Researcher: The target is a PilT protein domain protein from Kyrpidia, with this sequence: MAEHYWIDTNFFLRLITGDPKEMSRDAWELVSLVDRGELKLRASSIVVAECIWVLESVYEYQAEQIAAALRKYVTSDVIDFEDKQVIEGALEDYERQGVDYIDAFVARKARLSPHPRVITWDRDFRRLDVEWSRPSEVVQRIRRKPRGTE

The starting nanobody, numbered sequentially along its chain, is: QVKLEESGGGLVQAGGSLRLSCAASERSFSKYTMAWFRQAPGAEREFVAVINGNGRITYYADSVKGRFTISRDNAKVTVYLQMNNLKREDTAVYFCAVDLTFMVPGLSLFYDYWGQGTQVTVSS

This is the structural model for those sequences.
């Protein structure tokens, strides 16, 4: 019977980067048990975002490299990711549109929701497939509505 | 497209040594991870050793640790597997593989390109 565990960002980083050596060996050995059906691993979508930030800012990898590496894990059955479909789309936009990963994630999450509209000052959203407005534009729009027209 | 060609296999007596080579037919892949896997008759393909692009990170299967050494020569675009103190259970087809990312994976499913394999046979 398979045991089920959540992973944190540090575990995922050890698994991806192979560094430091001993922690990465342990992580890799643990993942081999998943392949044999003895273990199931789960990850929060927030872990993916933190991992990307570290790979960018600490390891100085480019978006294309990060997306290629993470896509292998996200598309496999090795780890069961929360919001997998959102993550897949966010990685695609992150790689191809040159936007911040969090902006891509927010855009994809909103797009798939009943309320696909984002409030932001961030110009990255011009390159993302979601309706967006600056706060002032929303305030002006709401203030122009006659009372009771909702 | 990366083409990989293994060489150096053959018949060897138990306790002997062999050195396998894996040459890439294309440009240097000094930033890519390379690995050796092996497959004995009737068995699943198993991980043997991995080395990252700059050679600083290596891992070995427990069954070969201390006996096998993976190394690379990025100028020659070649990865080596030095196999010492060979045992009968080391008999297998040995495959070279490359992962085009910075990852250092131990699972065969993450490797993008594979060689055709070279036979190693260890006799008593």
């Amino acid at each position: 019977m398979a045991e089920h565990y959540w992973i944190d960002t540090n575990f995922f980083l050890r698994l991806i980067t192979g560094d430091p050596k001993e922690m990465s060996r342990d992580a890799w050995e643990l993942v081999s048990l998943v392949d044999r059906g003895e273990l199931k691993l789960r990850a929060s979508s927030i872990v993916v975002a933190e991992c990307i930030w570290v790979l960018e800012s600490v390891y100085e990898y480019q978006a294309e490299q990060i997306a290629a590496a993470l896509r292998k894990y996200v598309t496999s059955d090795v780890i069961d990711f929360e919001d997998k479909q959102v993550i897949e789309g966010a990685l695609e936009d992150y790689e191809r549109q040159g936007v911040d990963y969090i902006d891509a994630f927010v855009a994809r999450k909103a797009r798939l929701s009943p309320h696909p509209r984002v409030i932001t000052w961030d110009r990255d959203f011009r390159r993302l497939d979601v309706e967006w407005s600056r706060p002032s534009e929303v305030v002006q729009r709401i203030r122009r509505k006659p009372r009771g027209t909702e | 497209q990366v083409k990989l060609e293994e060489s150096g296999g053959g018949l060897v007596q138990a306790g002997g040594s062999l050195r396998l080579s894996c040459a890439a037919s294309e440009r240097s892949f000094s930033k890519y991870t390379m690995a050796w896997f092996r497959q004995a008759p009737g068995a699943e393909r198993e991980f043997v050793a991995v080395i990252n692009g700059n050679g600083r990170i290596t891992y070995y299967a427990d069954s070969v640790k201390g006996r096998f050494t993976i190394s690379r020569d990025n100028a020659k675009v070649t990865v080596y597997l030095q196999m010492n103190n060979l045992k009968r259970e080391d008999t297998a087809v040995y495959f070279c593989a490359v992962d085009l990312t910075f990852m250092v994976p131990g699972l065969s499913l993450f490797y993008d390109y594979w060689g055709q394999g070279t036979q190693v046979t260890v006799s008593s």

Modeller: All structures and binding effects here are computed, so experiments might show something different.

Researcher: What does P105A do in the nanobody's CDR3?

Modeller: By the model, binding is about as likely as before. The proline only grazes target W28 and alanine makes no lasting contact, so little seems to be at stake. We keep the starting sequence as the working design.

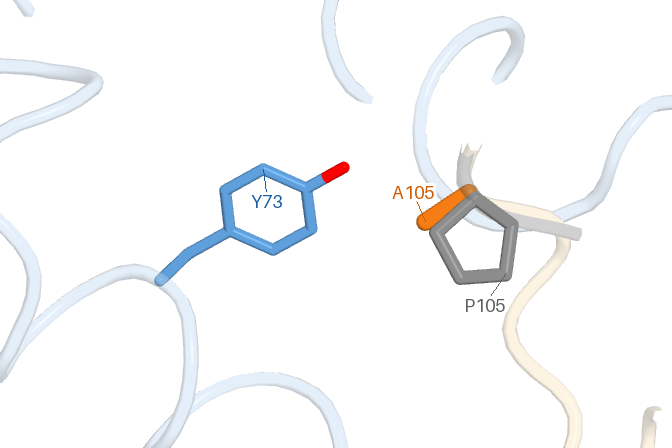
P105A near target Y73, with the old side chain in gray, the new one in orange and target residues in blue. Only one of the repeated predictions is pictured each time, with dashes for its possible hydrogen bonds; a bond that most other predictions lack is treated as absent in the text.

Researcher: And T58Y, in CDR2?

Modeller: This design is more likely to bind, by the model. Threonine hardly reaches target K21, whereas the longer tyrosine hydrogen-bonds to it, so the added reach may be what helps. T58Y enters the working design.

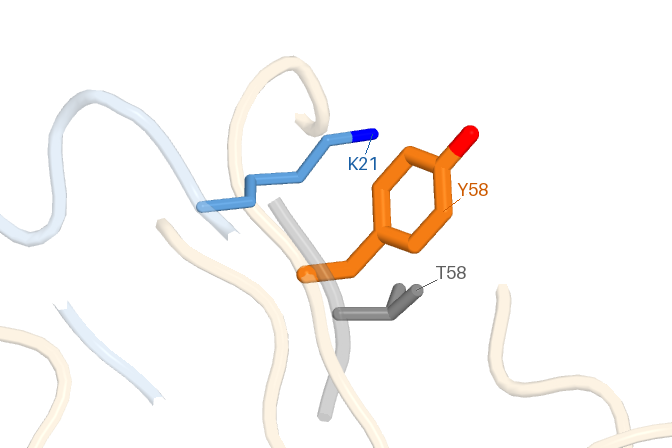
T58Y beside target K21.

Researcher: What about T101N in CDR3?

Modeller: The model makes binding far less likely. T101 rests against target A68, A69 and K72, and with asparagine there is no reliable placement of the nanobody. A more polar amide may fit poorly against two alanines. Threonine stays.

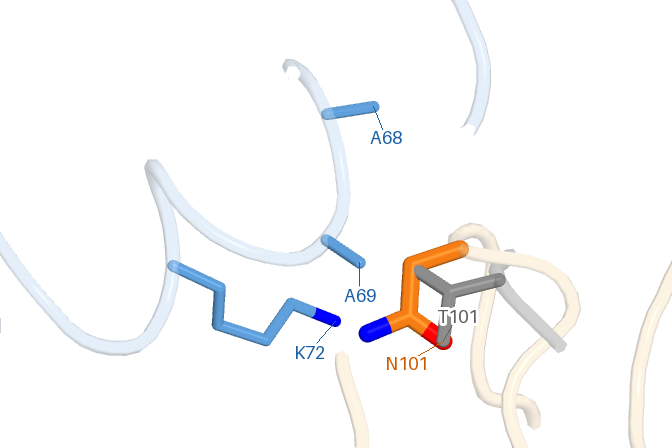
T101N with target A68, A69 and K72.

Researcher: Next door, F102Y?

Modeller: Binding is again much less likely in the prediction. F102 sits among target I16, L55, Y61, Q65 and A69, a largely hydrophobic pocket, and the tyrosine design yields no trustworthy complex. The hydroxyl may lack room or a hydrogen-bond partner, so we keep phenylalanine.

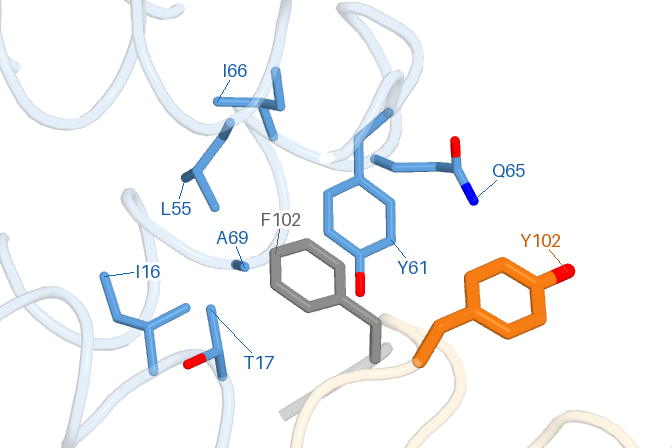
F102Y among target residues including I16, L55, Y61 and A69.

Researcher: How does L107Y fare, further along CDR3?

Modeller: The predicted chance of binding is essentially unchanged. Leucine lies against target W28, V31 and S32. Tyrosine keeps W28, reaches V78 and hydrogen-bonds to D35, apparently trading one set of contacts for an equivalent one. Leucine remains.

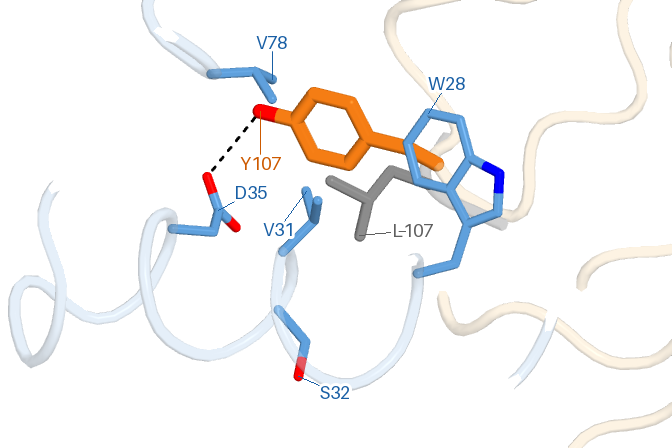
L107Y with target W28, V31, S32, D35 and V78.

Researcher: Take M103K and L109I together, both in CDR3.

Modeller: The pair is far less likely to bind, by the model. M103 nestles against target I16, A69, K72 and Y73, while L109 only brushes D35, S76 and V78. The edited nanobody finds no dependable position. Burying a positive charge beside K72 is a plausible cause, but the edits can't be separated. Neither is kept.

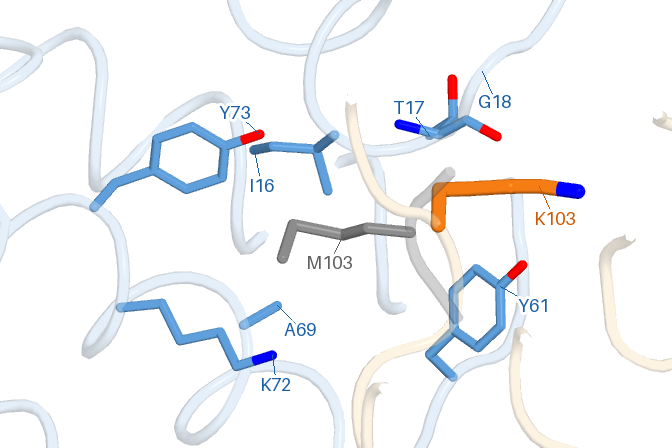
M103K near target I16, A69, K72 and Y73.

Researcher: And P105I with D112Q, in the same loop?

Modeller: Predicted binding becomes much less likely. In the working design, P105 contacts target W28 and D112 forms a salt bridge with target K72. After the edits, the arrangement of the complex is uncertain. Neutral glutamine cannot make that bridge, and isoleucine may crowd the loop. Either could be responsible, and both are dropped.

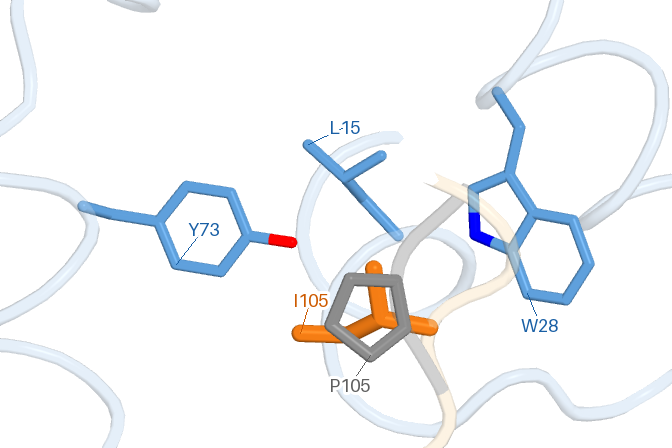
P105I with target L15, W28 and Y73.

Researcher: What does P105L do alone?

Modeller: It leaves the design less likely to bind, by the model. Leucine keeps target W28 and adds Y73. Nanobody F47 also gains W28, and Y59 gains hydrogen bonds to the backbone of target G18 and K21. However, nanobody L107 and F110 both lose W28, and L107 loses S32, suggesting that bulk at 105 displaces its neighbours. It isn't kept.

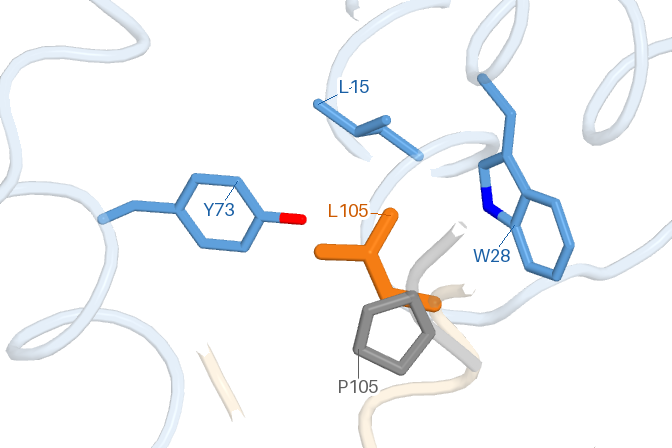
P105L with target L15, W28 and Y73.

Researcher: Back in CDR2, what about Y58F?

Modeller: The model finds binding just about as likely. Phenylalanine leans on target K21 where tyrosine hydrogen-bonds to it, so the ring seems to matter more than the hydroxyl. Y58 stays.

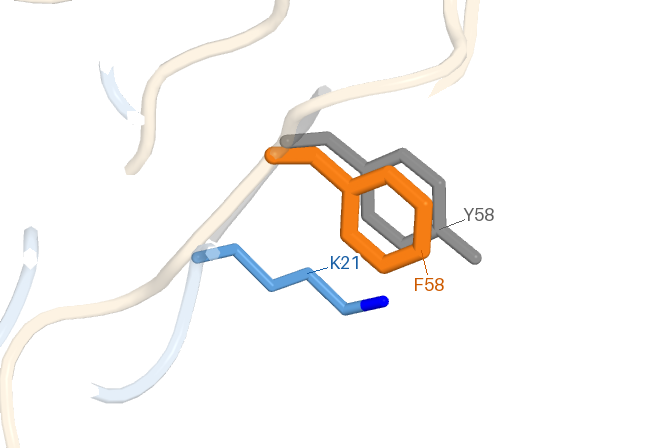
Y58F beside target K21.

Researcher: And G106L in CDR3?

Modeller: Binding is more likely, by the model. Glycine scarcely meets target W28, but leucine lays a hydrophobic side chain against its broad ring, which probably explains the gain. Nanobody Y59 also gains contact with target K21 and a hydrogen bond to the G18 backbone, while V104 loses target G18 and L107 loses S32. G106L joins the working design.

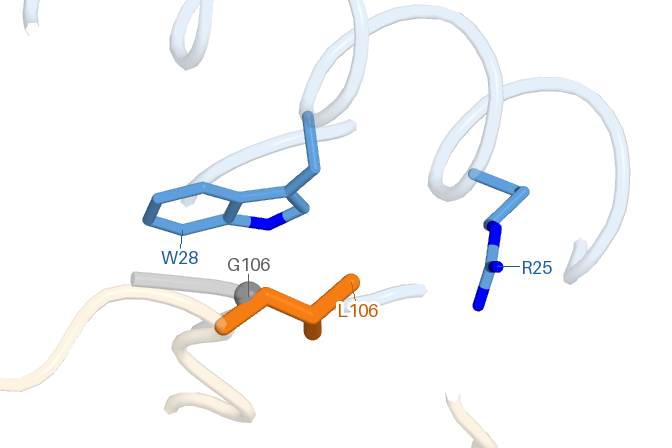
G106L with target R25 and W28.

Researcher: With L106 present, how does F102Y do?

Modeller: That design is far less likely to bind, according to the model. Tyrosine still touches target I16, Y61, Q65 and A69 but loses L55, as though the hydroxyl stops the ring from seating fully. F102 is retained.

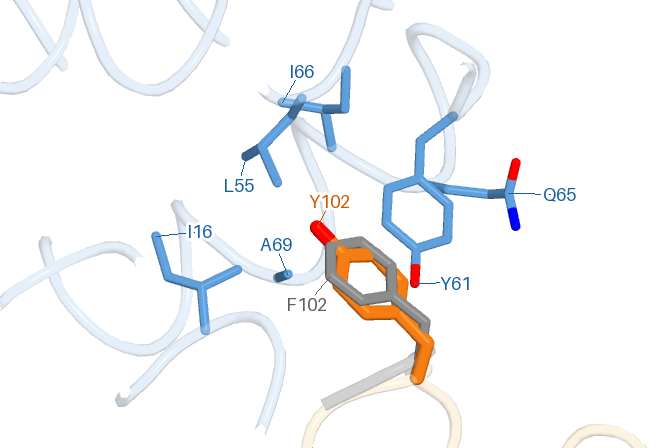
F102Y among target I16, L55, Y61, Q65, I66 and A69.

Researcher: What about M103Y?

Modeller: The predicted likelihood of binding falls steeply. Flexible methionine fits among target I16, A69, K72 and Y73, but tyrosine gives no credible bound structure. The space may not accept a wide, rigid ring. Methionine stays.

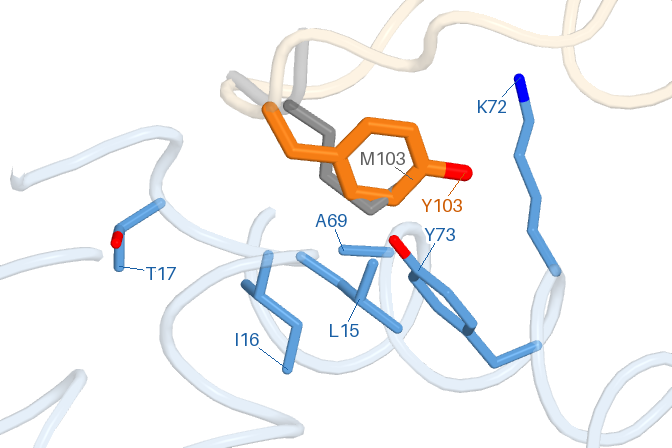
M103Y near target I16, A69, K72 and Y73.

Researcher: Now Y59F in CDR2, together with P105A?

Modeller: Together they make binding more likely, by the model. F59 gives up tyrosine's hydrogen bonds to the backbone of target G18 and K21, and lies across G18, K21, S24 and R25. A105 keeps proline's contact with target W28. Nanobody V104 gains a backbone-to-backbone hydrogen bond with target I16 and touches T17, suggesting that CDR3 settles more closely. P105A alone makes no difference in the starting sequence, but the background has changed, so neither edit gets sole credit. Both enter the working design.

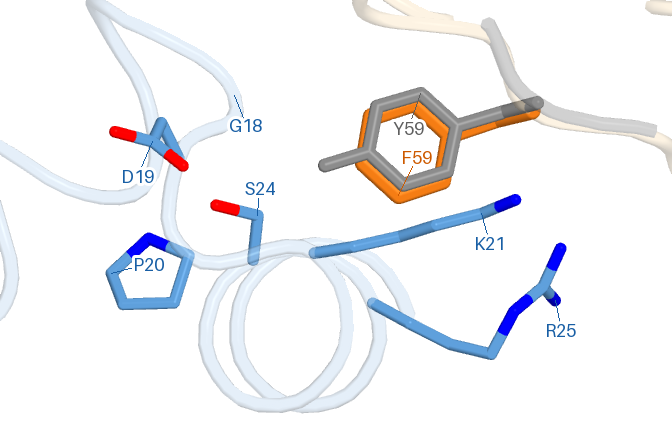
Y59F near target G18, K21, S24 and R25.

Researcher: And F102Y on this working design?

Modeller: By the model, it is much less likely to bind. Of the pocket residues, tyrosine holds only target Q65. Nanobody M103 shifts from target K72 and Y73 to Y61, and V104 loses T17. The pocket seems to reject the hydroxyl in all three backgrounds, so F102 stays.

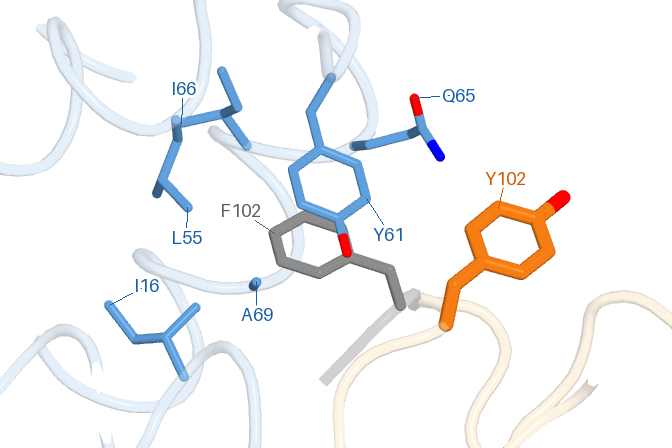
F102Y with target I16, L55, Y61, Q65, I66 and A69.

Researcher: What happens with L106D and F110Y in CDR3?

Modeller: Binding is predicted to be far less likely. L106 covers target W28, while F110 contacts W28, K72, Y73 and V78 and hydrogen-bonds to K72 through its own backbone. With both edits, the model cannot place the nanobody with any assurance. Adding a charge and a hydroxyl to this hydrophobic patch may be costly, though their shares are unknown. We keep neither.

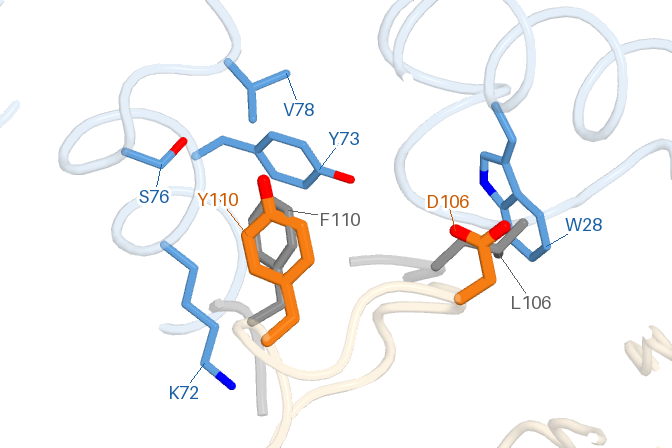
F110Y and L106D with target W28, K72, Y73, S76 and V78.

Researcher: How about Y58T with T101V?

Modeller: This pair is also much less likely to bind, by the model. T58 replaces the ring's contact with target K21 by a backbone hydrogen bond. V101 keeps target A68 and A69 but loses K72. Nanobody F59 loses target G18, and L107 gains V31. Undoing T58Y plausibly costs something, and threonine's hydroxyl at 101 may matter too, but valine isn't tested alone. The working design stands.

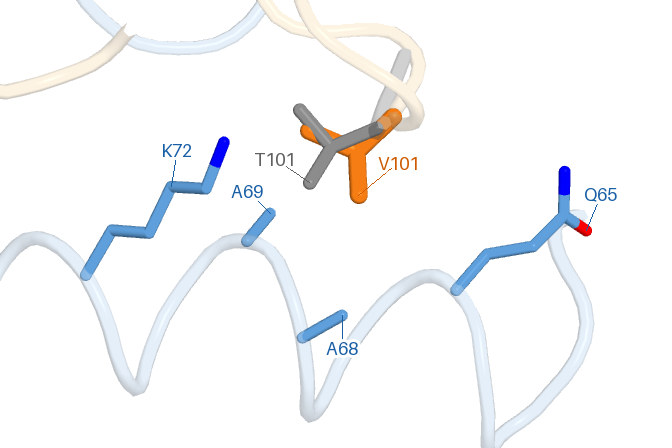
T101V with target Q65, A68, A69 and K72.

Researcher: And L107R with F110Y?

Modeller: The model gives this design a far lower chance of binding. R107 keeps target W28, reaches V78 and forms salt bridges with D35 and D77. Y110 trades target V78 for a hydrogen bond to S76, and F102 gains I66. Against that, nanobody Y58 loses target K21 and T101 loses K72. These contacts don't readily explain so large a drop. F110Y appears in two unfavourable pairs but never alone, so it is only a suspect. Both edits are discarded.

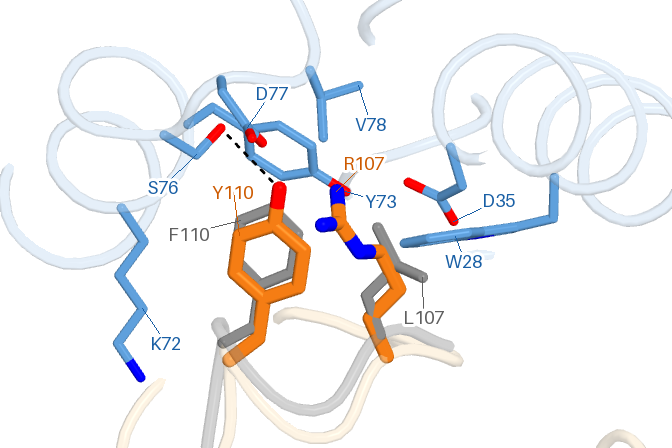
F110Y and L107R near target W28, D35, S76, D77 and V78.

Researcher: What about F59Y with M103I?

Modeller: The result is much less likely to bind, by the model. Y59 recovers its hydrogen bonds to the backbone of target G18 and K21 but loses S24. I103 touches the same target A69, K72 and Y73 as methionine. Nanobody V104 loses target T17 and its bond to I16, bonding to W28 instead, while L107 gains S32. Branched isoleucine may shift the loop, though the reversal at 59 could contribute. Neither is kept.

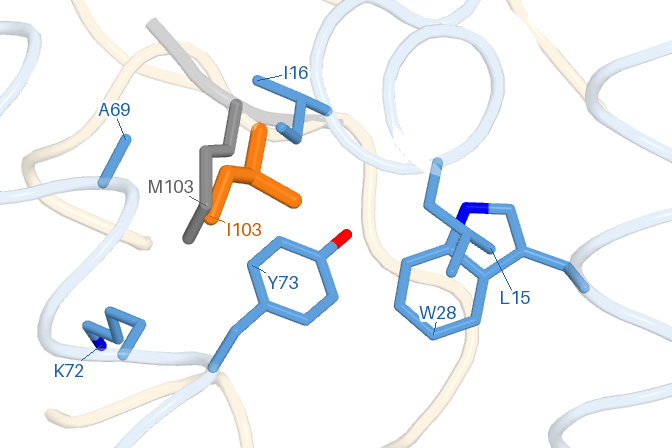
M103I near target I16, W28, A69, K72 and Y73.

Researcher: Which design is best overall?

Modeller: The one carrying T58Y, Y59F, P105A and G106L. By the model it is far more likely to bind than the start, and its interface is predicted with confidence. Its sequence is: QVKLEESGGGLVQAGGSLRLSCAASERSFSKYTMAWFRQAPGAEREFVAVINGNGRIYFYADSVKGRFTISRDNAKVTVYLQMNNLKREDTAVYFCAVDLTFMVALLSLFYDYWGQGTQVTVSS

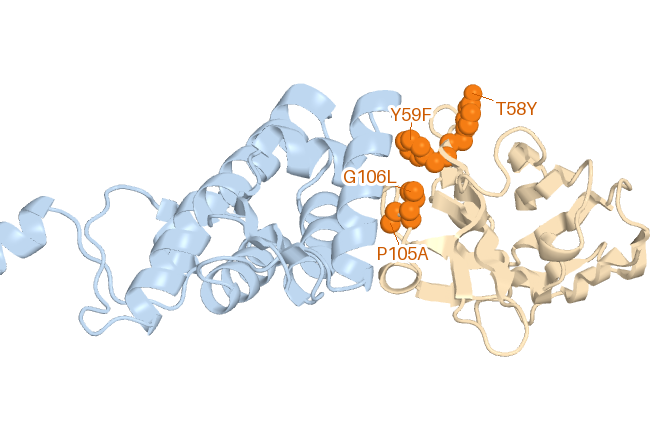
The final complex, with the target in pale blue, the nanobody in pale orange and side chains that differ from the start as orange spheres.

Researcher: So what does this target want from a binder?

Modeller: The predictions favor a largely hydrophobic CDR3. At its core are F102 in the pocket around target I16, L55 and Y61, flexible M103 against target A69, K72 and Y73, and compact T101 beside target A68 and A69. Target W28 is well covered by a small residue at 105, leucine at 106, leucine or tyrosine at 107, and F110. Nanobody D99 and D112 supply negative charge for target K72, though neither is tested alone. In CDR2, the predictions favor an aromatic ring at 58 against target K21, with F59 beside it, a choice supported only together with A105.

They disfavor tyrosine at 102 or 103, asparagine at 101 and leucine at 105. On the weaker evidence of paired edits, they also discourage charge at 103, 106 or 107, isoleucine at 103 and a hydroxyl at 110. Extra hydrogen bonds and salt bridges do not reliably improve predicted binding here, and preserving the fit of the hydrophobic side chains appears to count for more.